Side-chain replacements in a nanobody designed against barstar

The target was bacterial barstar: MRGSLDAFNDILGGGFGTPDNGWVLRWLNSELSRSALGYEATARRLQRLLRTCHPSNRPAIQVRLLRAEREEGATLFDEIVEIIRDHGPDPDQPQDGIRLELL

The starting nanobody, numbered sequentially along its chain, was: QVQLQESGGGLVQPGGSLRLSCSASGSLSGVKSVGWYRQALGKQRELVANIRVNGRTSYIDSVKGRFTISRDNAKNMVYLQMNSLKPEDTAVYFCNAENYLLLGLGGGLHYWGQGTQVTVSS

Predicted structure:
Amino acid sequence: MRGSLDAFNDILGGGFGTPDNGWVLRWLNSELSRSALGYEATARRLQRLLRTCHPSNRPAIQVRLLRAEREEGATLFDEIVEIIRDHGPDPDQPQDGIRLELL
Amino acid sequence: QVQLQESGGGLVQPGGSLRLSCSASGSLSGVKSVGWYRQALGKQRELVANIRVNGRTSYIDSVKGRFTISRDNAKNMVYLQMNSLKPEDTAVYFCNAENYLLLGLGGGLHYWGQGTQVTVSS
């Protein structure tokens, strides 16, 4: 997952031959993805990060883990949406960026 | 793992200007955001300015109109231009890169530089 998502983020940033002008990304069956990438998957990711992160990051990761265990805060699905939307229309360059449609 | 190094701090008189630079050992092009934080003696570290991956910027009210954050992806650099400096801007300034949780670059959500001192004094 990590390696593929790093490549995905780079592609969204235009670093791998994506269109220079804006385009639309359509996520089919997104509600199934939302369920699969919910709080359980998020907590498992955060638990892994706690074991591998630099000690200085542990408090922030722990807070987010406790929230995920209470089904609060952002999930992995929400973060993928955020990554995509962070490449969306910029007010200063409105012809660029990616629009996301959840279907 | 991204390593960050700040430069450009120093002593300046009120009304003066400084330009802080943040260089990274790894690519900044994919990180969620890069920001400048500051910590004055005896106070908590506070966000000053932030620039997101799509170029959107934000500032705390006390620096709006005086400070400008900018990014040069080709040089892998982020800058903070500080104009009309005041004694209350005196602090150690830190560069921070924030990752997305999902990507987990270098095993962390935040990467910090060691800081550069800015002192505004007559």
């Amino acid at each position: 997952m990590r390696g593929s998502l790093d490549a995905f983020n780079d592609i969204l940033g235009g670093g791998f031959g994506t269109p220079d002008n804006g385009w639309v990304l359509r996520w089919l069956n997104s509600e199934l993805s939302r369920s699969a990438l919910g709080y359980e998957a998020t907590a498992r990711r955060l638990q892994r990060l706690l074991r591998t992160c630099h000690p200085s990051n542990r408090p922030a990761i722990q807070v987010r883990l406790l929230r995920a265990e209470r089904e609060e805060g952002a999930t992995l699905f929400d973060e993928i949406v955020e990554i995509i939307r962070d490449h969306g229309p910029d007010p200063d360059q409105p012809q660029d960026g990616i629009r996301l449609e959840l279907l | 793992q991204v390593q960050l190094q700040e430069s450009g701090g120093g002593l300046v008189q009120p009304g003066g200007s400084l330009r802080l630079s943040c260089s990274a050992s790894g690519s900044l092009s994919g990180v969620k955001s890069v920001g400048w934080y500051r910590q004055a003696l005896g106070k908590q570290r506070e966000l000053v300015a932030n620039i997101r991956v799509n170029g959107r910027t934000s500032y705390i009210d006390s620096v709006k109109g005086r400070f400008t954050i900018s990014r040069d992806n080709a040089k892998n650099m982020v800058y903070l231009q500080m104009n009309s400096l005041k004694p209350e801007d005196t602090a150690v300034y830190f560069c921070n890169a924030e990752n997305y949780l999902l990507l987990g670059l270098g095993g962390g959500l935040h990467y910090w530089g060691q800081g550069t001192q800015v002192t505004v004094s007559s």

All structures and effects on binding described here came from computer prediction, not from experiments at the bench.

The first design combined L101I and H110N in the binder's CDR3 loop, and it was predicted to leave binding about the same. Isoleucine kept leucine's contacts with the target's L46 and R64 and its backbone hydrogen bond to E79. H110 had lacked a stable partner, and asparagine only grazed barstar's N57. The starting sequence remained the running best.

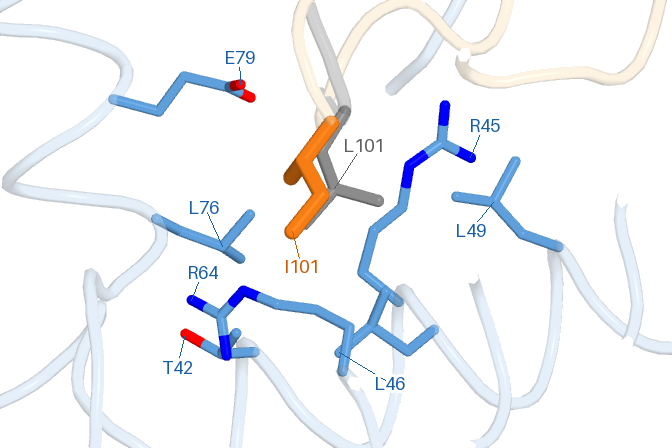
L101I is shown near target L46, R64 and E79, with the old side chain gray, the new one orange and target residues blue. Only one of the repeated predictions is pictured each time, with dashes for its possible hydrogen bonds; the text follows the consensus of the predictions, so the two can differ.

L103S, also in CDR3, made little difference to predicted binding and was set aside. Leucine had rested against the target's L5, D6 and N9, whereas serine made a backbone hydrogen bond to R45. New contacts from the binder's L101 and L109 may have offset the lost packing.

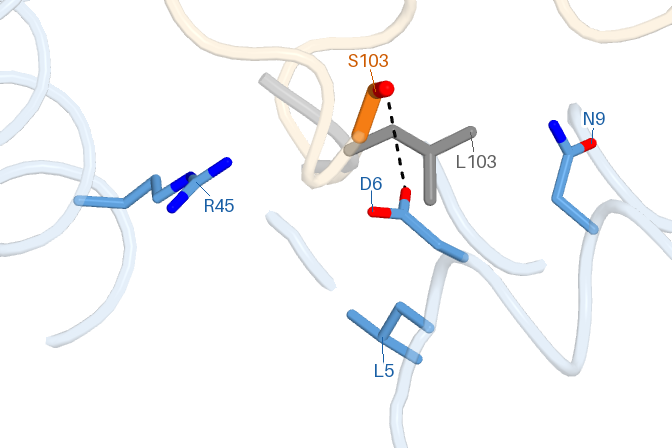
L103S is shown with target L5, D6, N9 and R45.

The CDR3 replacement Y100R was predicted to weaken binding. Tyrosine had lain across E79, E82, I83 and D86 on a barstar helix, hydrogen bonding to D86. Arginine might seem a natural partner for that acidic surface, but it could not be placed reliably. Perhaps charge could not substitute for a flat ring and its hydroxyl. Y100 stayed.

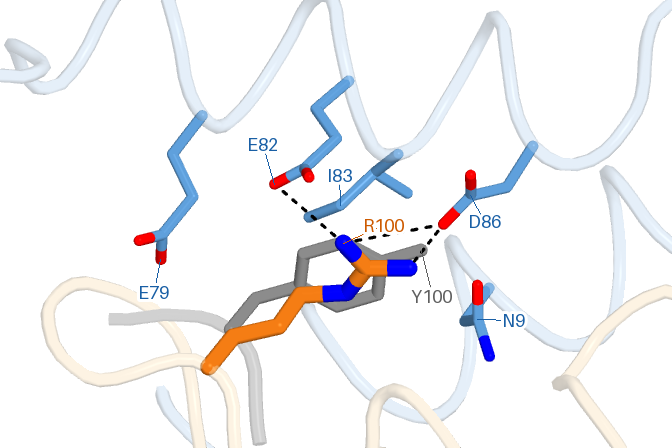
Y100R is shown with target E79, E82, I83 and D86.

In CDR2, V53N and N54K together left predicted binding essentially unchanged. Position 53 loosened its contact with the target's D86 and H87, while position 54 exchanged packing and a hydrogen bond at D86 for contact with H87. Neither replacement was kept.

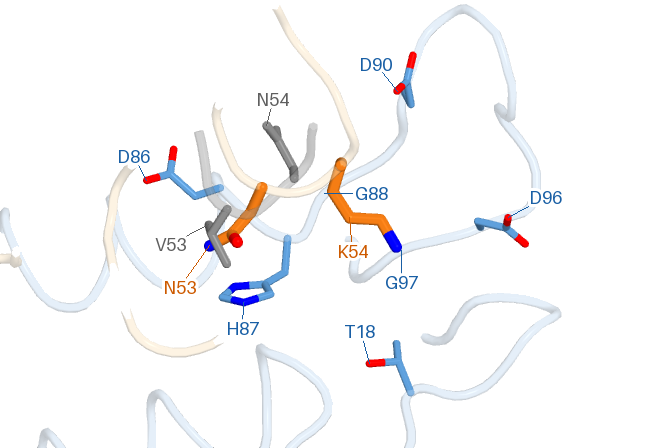
V53N and N54K are shown near target D86 and H87.

The next design paired N99L with L102S in CDR3 and was predicted to strengthen binding. Position 99 had no lasting target contact before or after. Serine at 102 gave up leucine's packing against barstar's L5, L76, E79 and I80, kept the backbone hydrogen bonds to R45 and E79, and added a side-chain bond to E79. The binder's L101 and G104 also gained backbone bonds to R45. This comparison could not separate the two replacements, and both entered the running best.

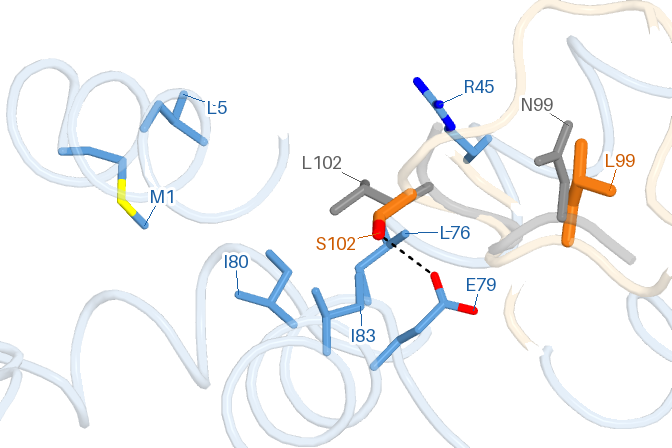
N99L and L102S are shown with target L5, R45, L76, E79 and I80.

Further along CDR3, H110Y was predicted to boost binding. By now the histidine had a backbone hydrogen bond to the target's N57. Tyrosine preserved it and also settled against N57 and A60, so the larger ring probably covered this helix better. Although the salt bridge between binder K32 and target E82 disappeared, this design became the running best.

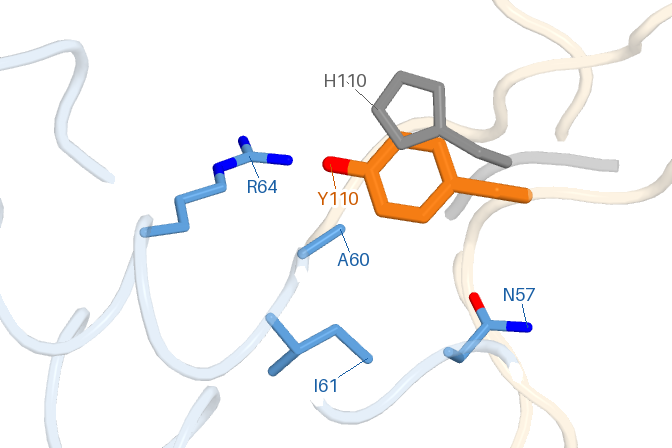
H110Y is shown with target N57, A60, I61 and R64.

Y110M was predicted to diminish binding sharply. Methionine held the backbone bond to barstar's N57 but lost the packing against N57 and A60, and the return of the binder's K32 salt bridge did not compensate. A flexible chain seemed a poor substitute for the ring, and tyrosine was retained.

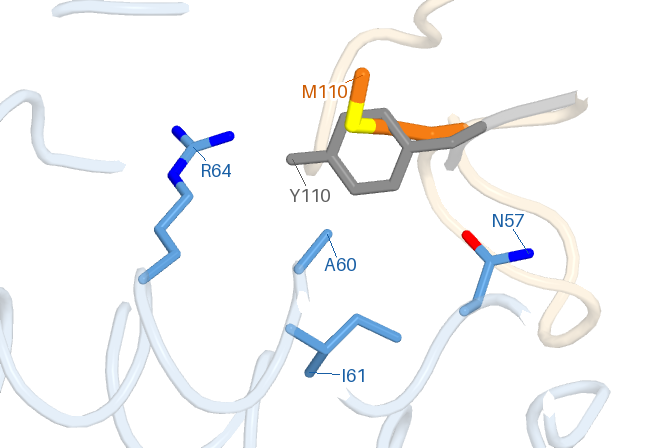
Y110M is shown with target N57, A60, I61 and R64.

With G104N in CDR3, predicted binding held steady. Asparagine kept the backbone bond to the target's R45, added another to R2 and touched L49. However, the binder's G106 and G107 lost their main-chain bonds to target C53 and H54, which may have cancelled the gain. Glycine stayed.

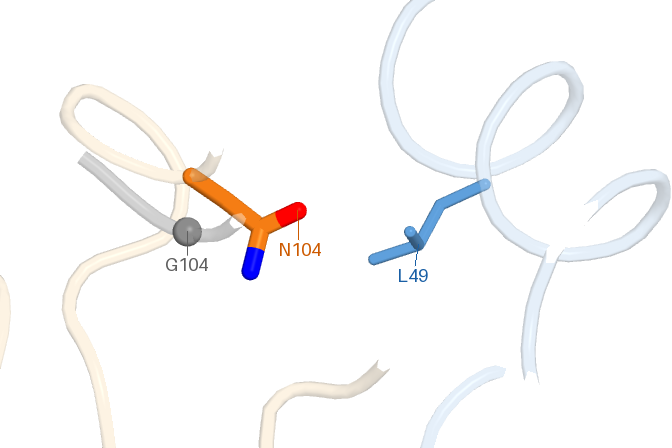
G104N is shown beside target L49.

A design carrying G30S in CDR1 and Y110T in CDR3 was predicted to weaken binding and was dropped. G30 had only brushed barstar's N9, and serine found no consistent partner. Threonine kept the backbone bond to target N57 without covering N57 and A60. Other contacts with target N9 and R2 also vanished. Losing the ring plausibly contributed, as with methionine, but either replacement could have done harm.

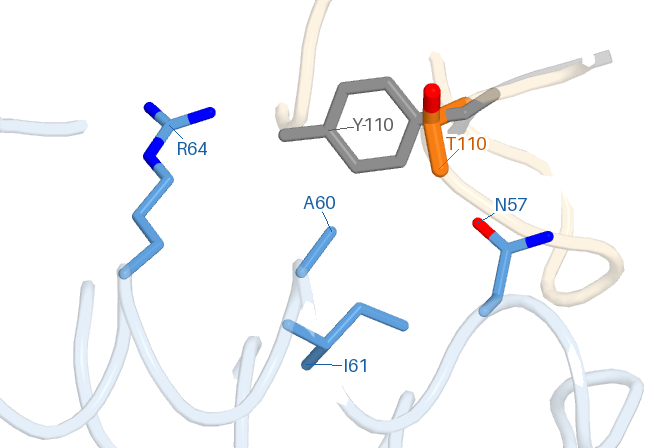
Y110T is shown with target N57, A60, I61 and R64.

No appreciable change in binding was predicted for G107M in CDR3. Methionine preserved the main-chain hydrogen bond to the target's H54 and leaned against that residue, but neighbouring G106 lost its bond to target C53. It looked like an even trade, and the running best stood.

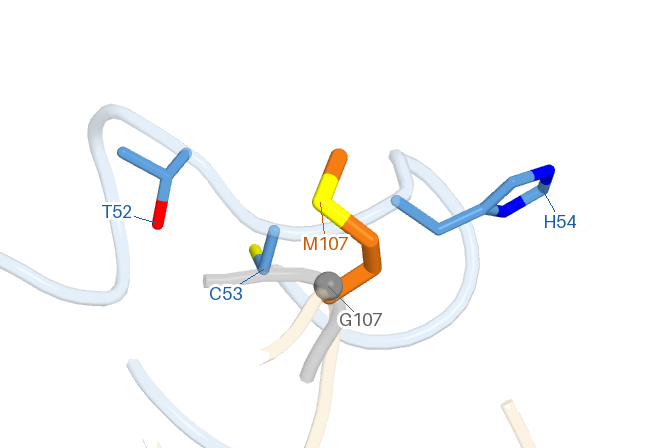
G107M is shown with target T52, C53 and H54.

L101I then came up on its own, with a neutral predicted effect on binding. Both isomers fitted against barstar's R45, L46, R64 and L76 and made backbone bonds to R45 and E79, although the binder's S102 lost its bond to R45. The site appeared to accept either branching pattern, and leucine remained.

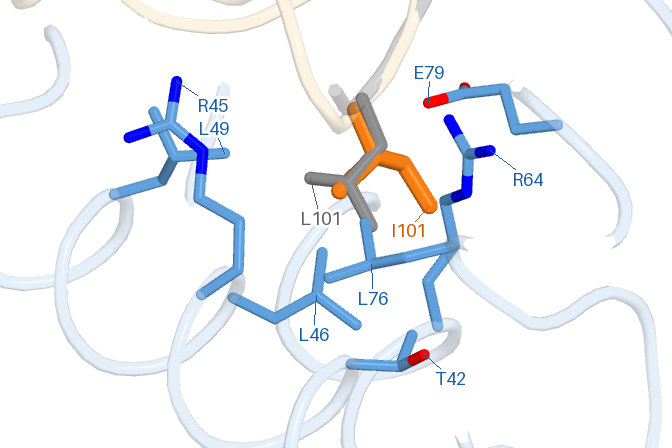
L101I is shown with target R45, L46, R64, L76 and E79.

Y110F was predicted to diminish binding. Phenylalanine, which lacks only tyrosine's hydroxyl, made the same contacts with the target's N57 and A60, so these did not explain the result. Elsewhere, binder G104 lost its backbone bond to target R45. The hydroxyl may have helped position the loop, and tyrosine was kept.

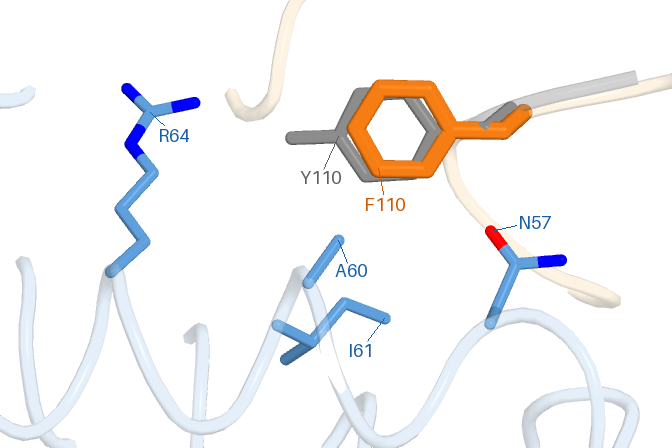
Y110F is shown with target N57, A60, I61 and R64.

Placing a ring in CDR3 with L101Y was predicted to weaken binding. Tyrosine retained most of leucine's contacts, reached barstar's T42 and hydrogen bonded to the backbone of A74 and T75. The binder's K32 salt bridge returned too. Yet binder S102 and G104 lost their backbone bonds to target R45, and S29 lost its bond to target N9. The bulkier residue probably disturbed its neighbours, and it was not adopted.

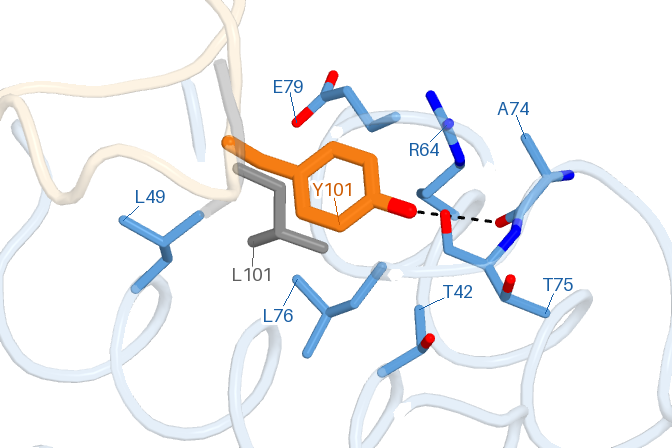
L101Y is shown with target T42, A74, T75, L76 and E79.

L109S, also in CDR3, was predicted to weaken binding greatly. Leucine had nestled against the target's L49 and I61 while its backbone bonded to N57. With serine, no dependable placement emerged. A small polar side chain presumably could not anchor the loop on this hydrophobic patch, and L109 stayed.

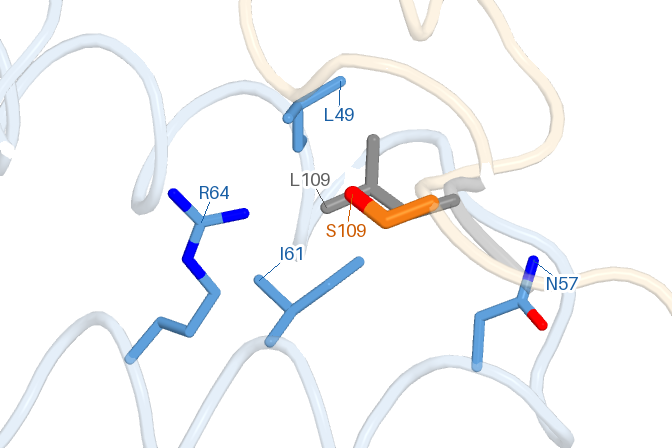
L109S is shown with target L49, N57, I61 and R64.

S102L, which restored the starting residue, was predicted to boost binding. Leucine gave up serine's side-chain bond to barstar's E79, kept the backbone bonds to R45 and E79, and regained the hydrophobic surface of L5, L76 and I80. The salt bridge from binder K32 to target E82 also formed again. Burying that surface seemed worth more than the polar bond. This suggested that N99L had driven the earlier paired gain, perhaps by shaping the loop, though position 110 had changed in between. The design became the running best.

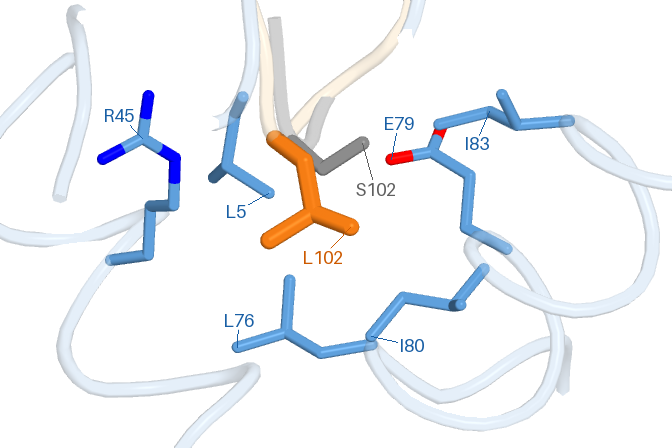
S102L is shown with target L5, R45, L76, E79 and I80.

The CDR3 replacement G108L was predicted to diminish binding severely. Glycine had lightly touched the target's C53 and N57, and leucine only skimmed H54, S56 and N57. The binder shifted, however, and its L101 moved from target R45 and L46 toward L49, I61 and R64. Glycine's small size or backbone freedom was probably needed here, and it was retained.

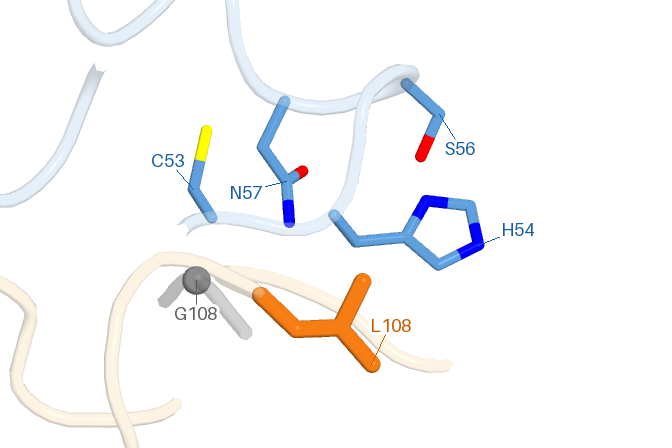
G108L is shown with target C53, H54, S56 and N57.

Back in CDR2, N54M was predicted to weaken binding and was discarded. Asparagine had rested against barstar's D86. Methionine kept that contact and added G13 and H87, while binder Y110 reached target I61. These added contacts offered no explanation for the decline.

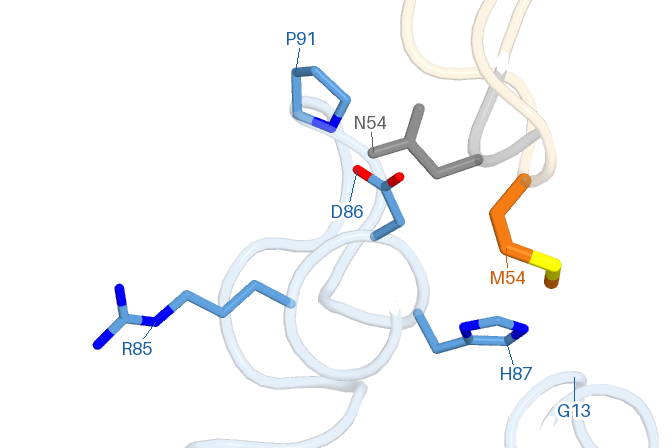
N54M is shown with target G13, D86 and H87.

At the adjacent position, G55L left predicted binding much as it was. Neither glycine nor leucine engaged the target consistently, which probably explained the indifference. The running best did not change.

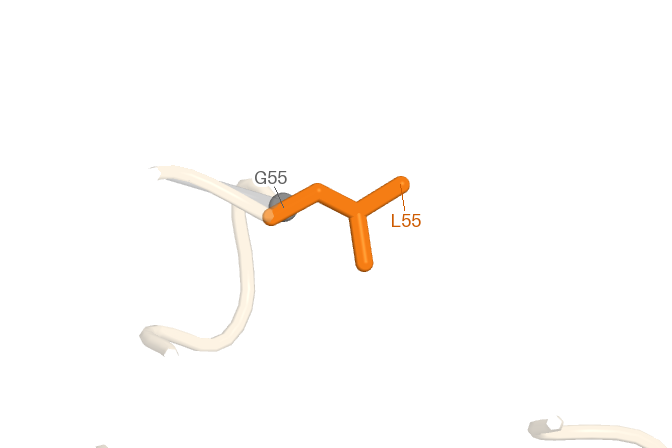
G55L is shown with no target residue near enough to draw.

The best design overall carried N99L and H110Y: QVQLQESGGGLVQPGGSLRLSCSASGSLSGVKSVGWYRQALGKQRELVANIRVNGRTSYIDSVKGRFTISRDNAKNMVYLQMNSLKPEDTAVYFCNAELYLLLGLGGGLYYWGQGTQVTVSS

Together, these replacements were predicted to strengthen binding greatly over the start, although the modelled interface was only moderately confident. In that model Y110 also hydrogen bonded to barstar's R64, a possible reason why tyrosine had outperformed phenylalanine.

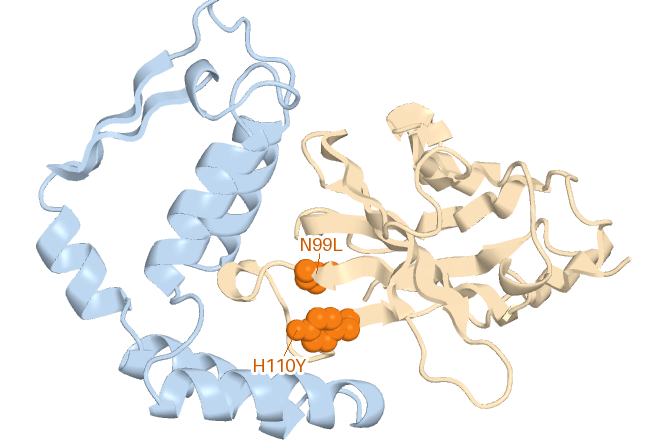
The whole final complex is shown with the target pale blue, the binder pale orange and the N99L and H110Y side chains as orange spheres.

Against barstar, the predictions favored an interface carried mainly by CDR3. They favored tyrosine at binder position 100, along the target's acidic helix, and at 110, against N57 and A60. Position 101 suited leucine or isoleucine beside target L46 and L76. Leucine was preferred at 102, against target L5, L76 and I80, at 109, against target L49 and I61, and apparently at 99, despite no stable contact. Backbone hydrogen bonds to the target's R45, E79 and N57 accompanied this packing, as did salt bridges from binder K32 and R52 to the patch at E82 and D86.

The predictions disfavored arginine at binder position 100, tyrosine at 101, serine at 109, methionine at 54, a bulky residue in place of G108, and giving up tyrosine at 110. Extra contacts alone were no guarantee of stronger predicted binding, particularly when they cost the loop its existing backbone bonds to the target.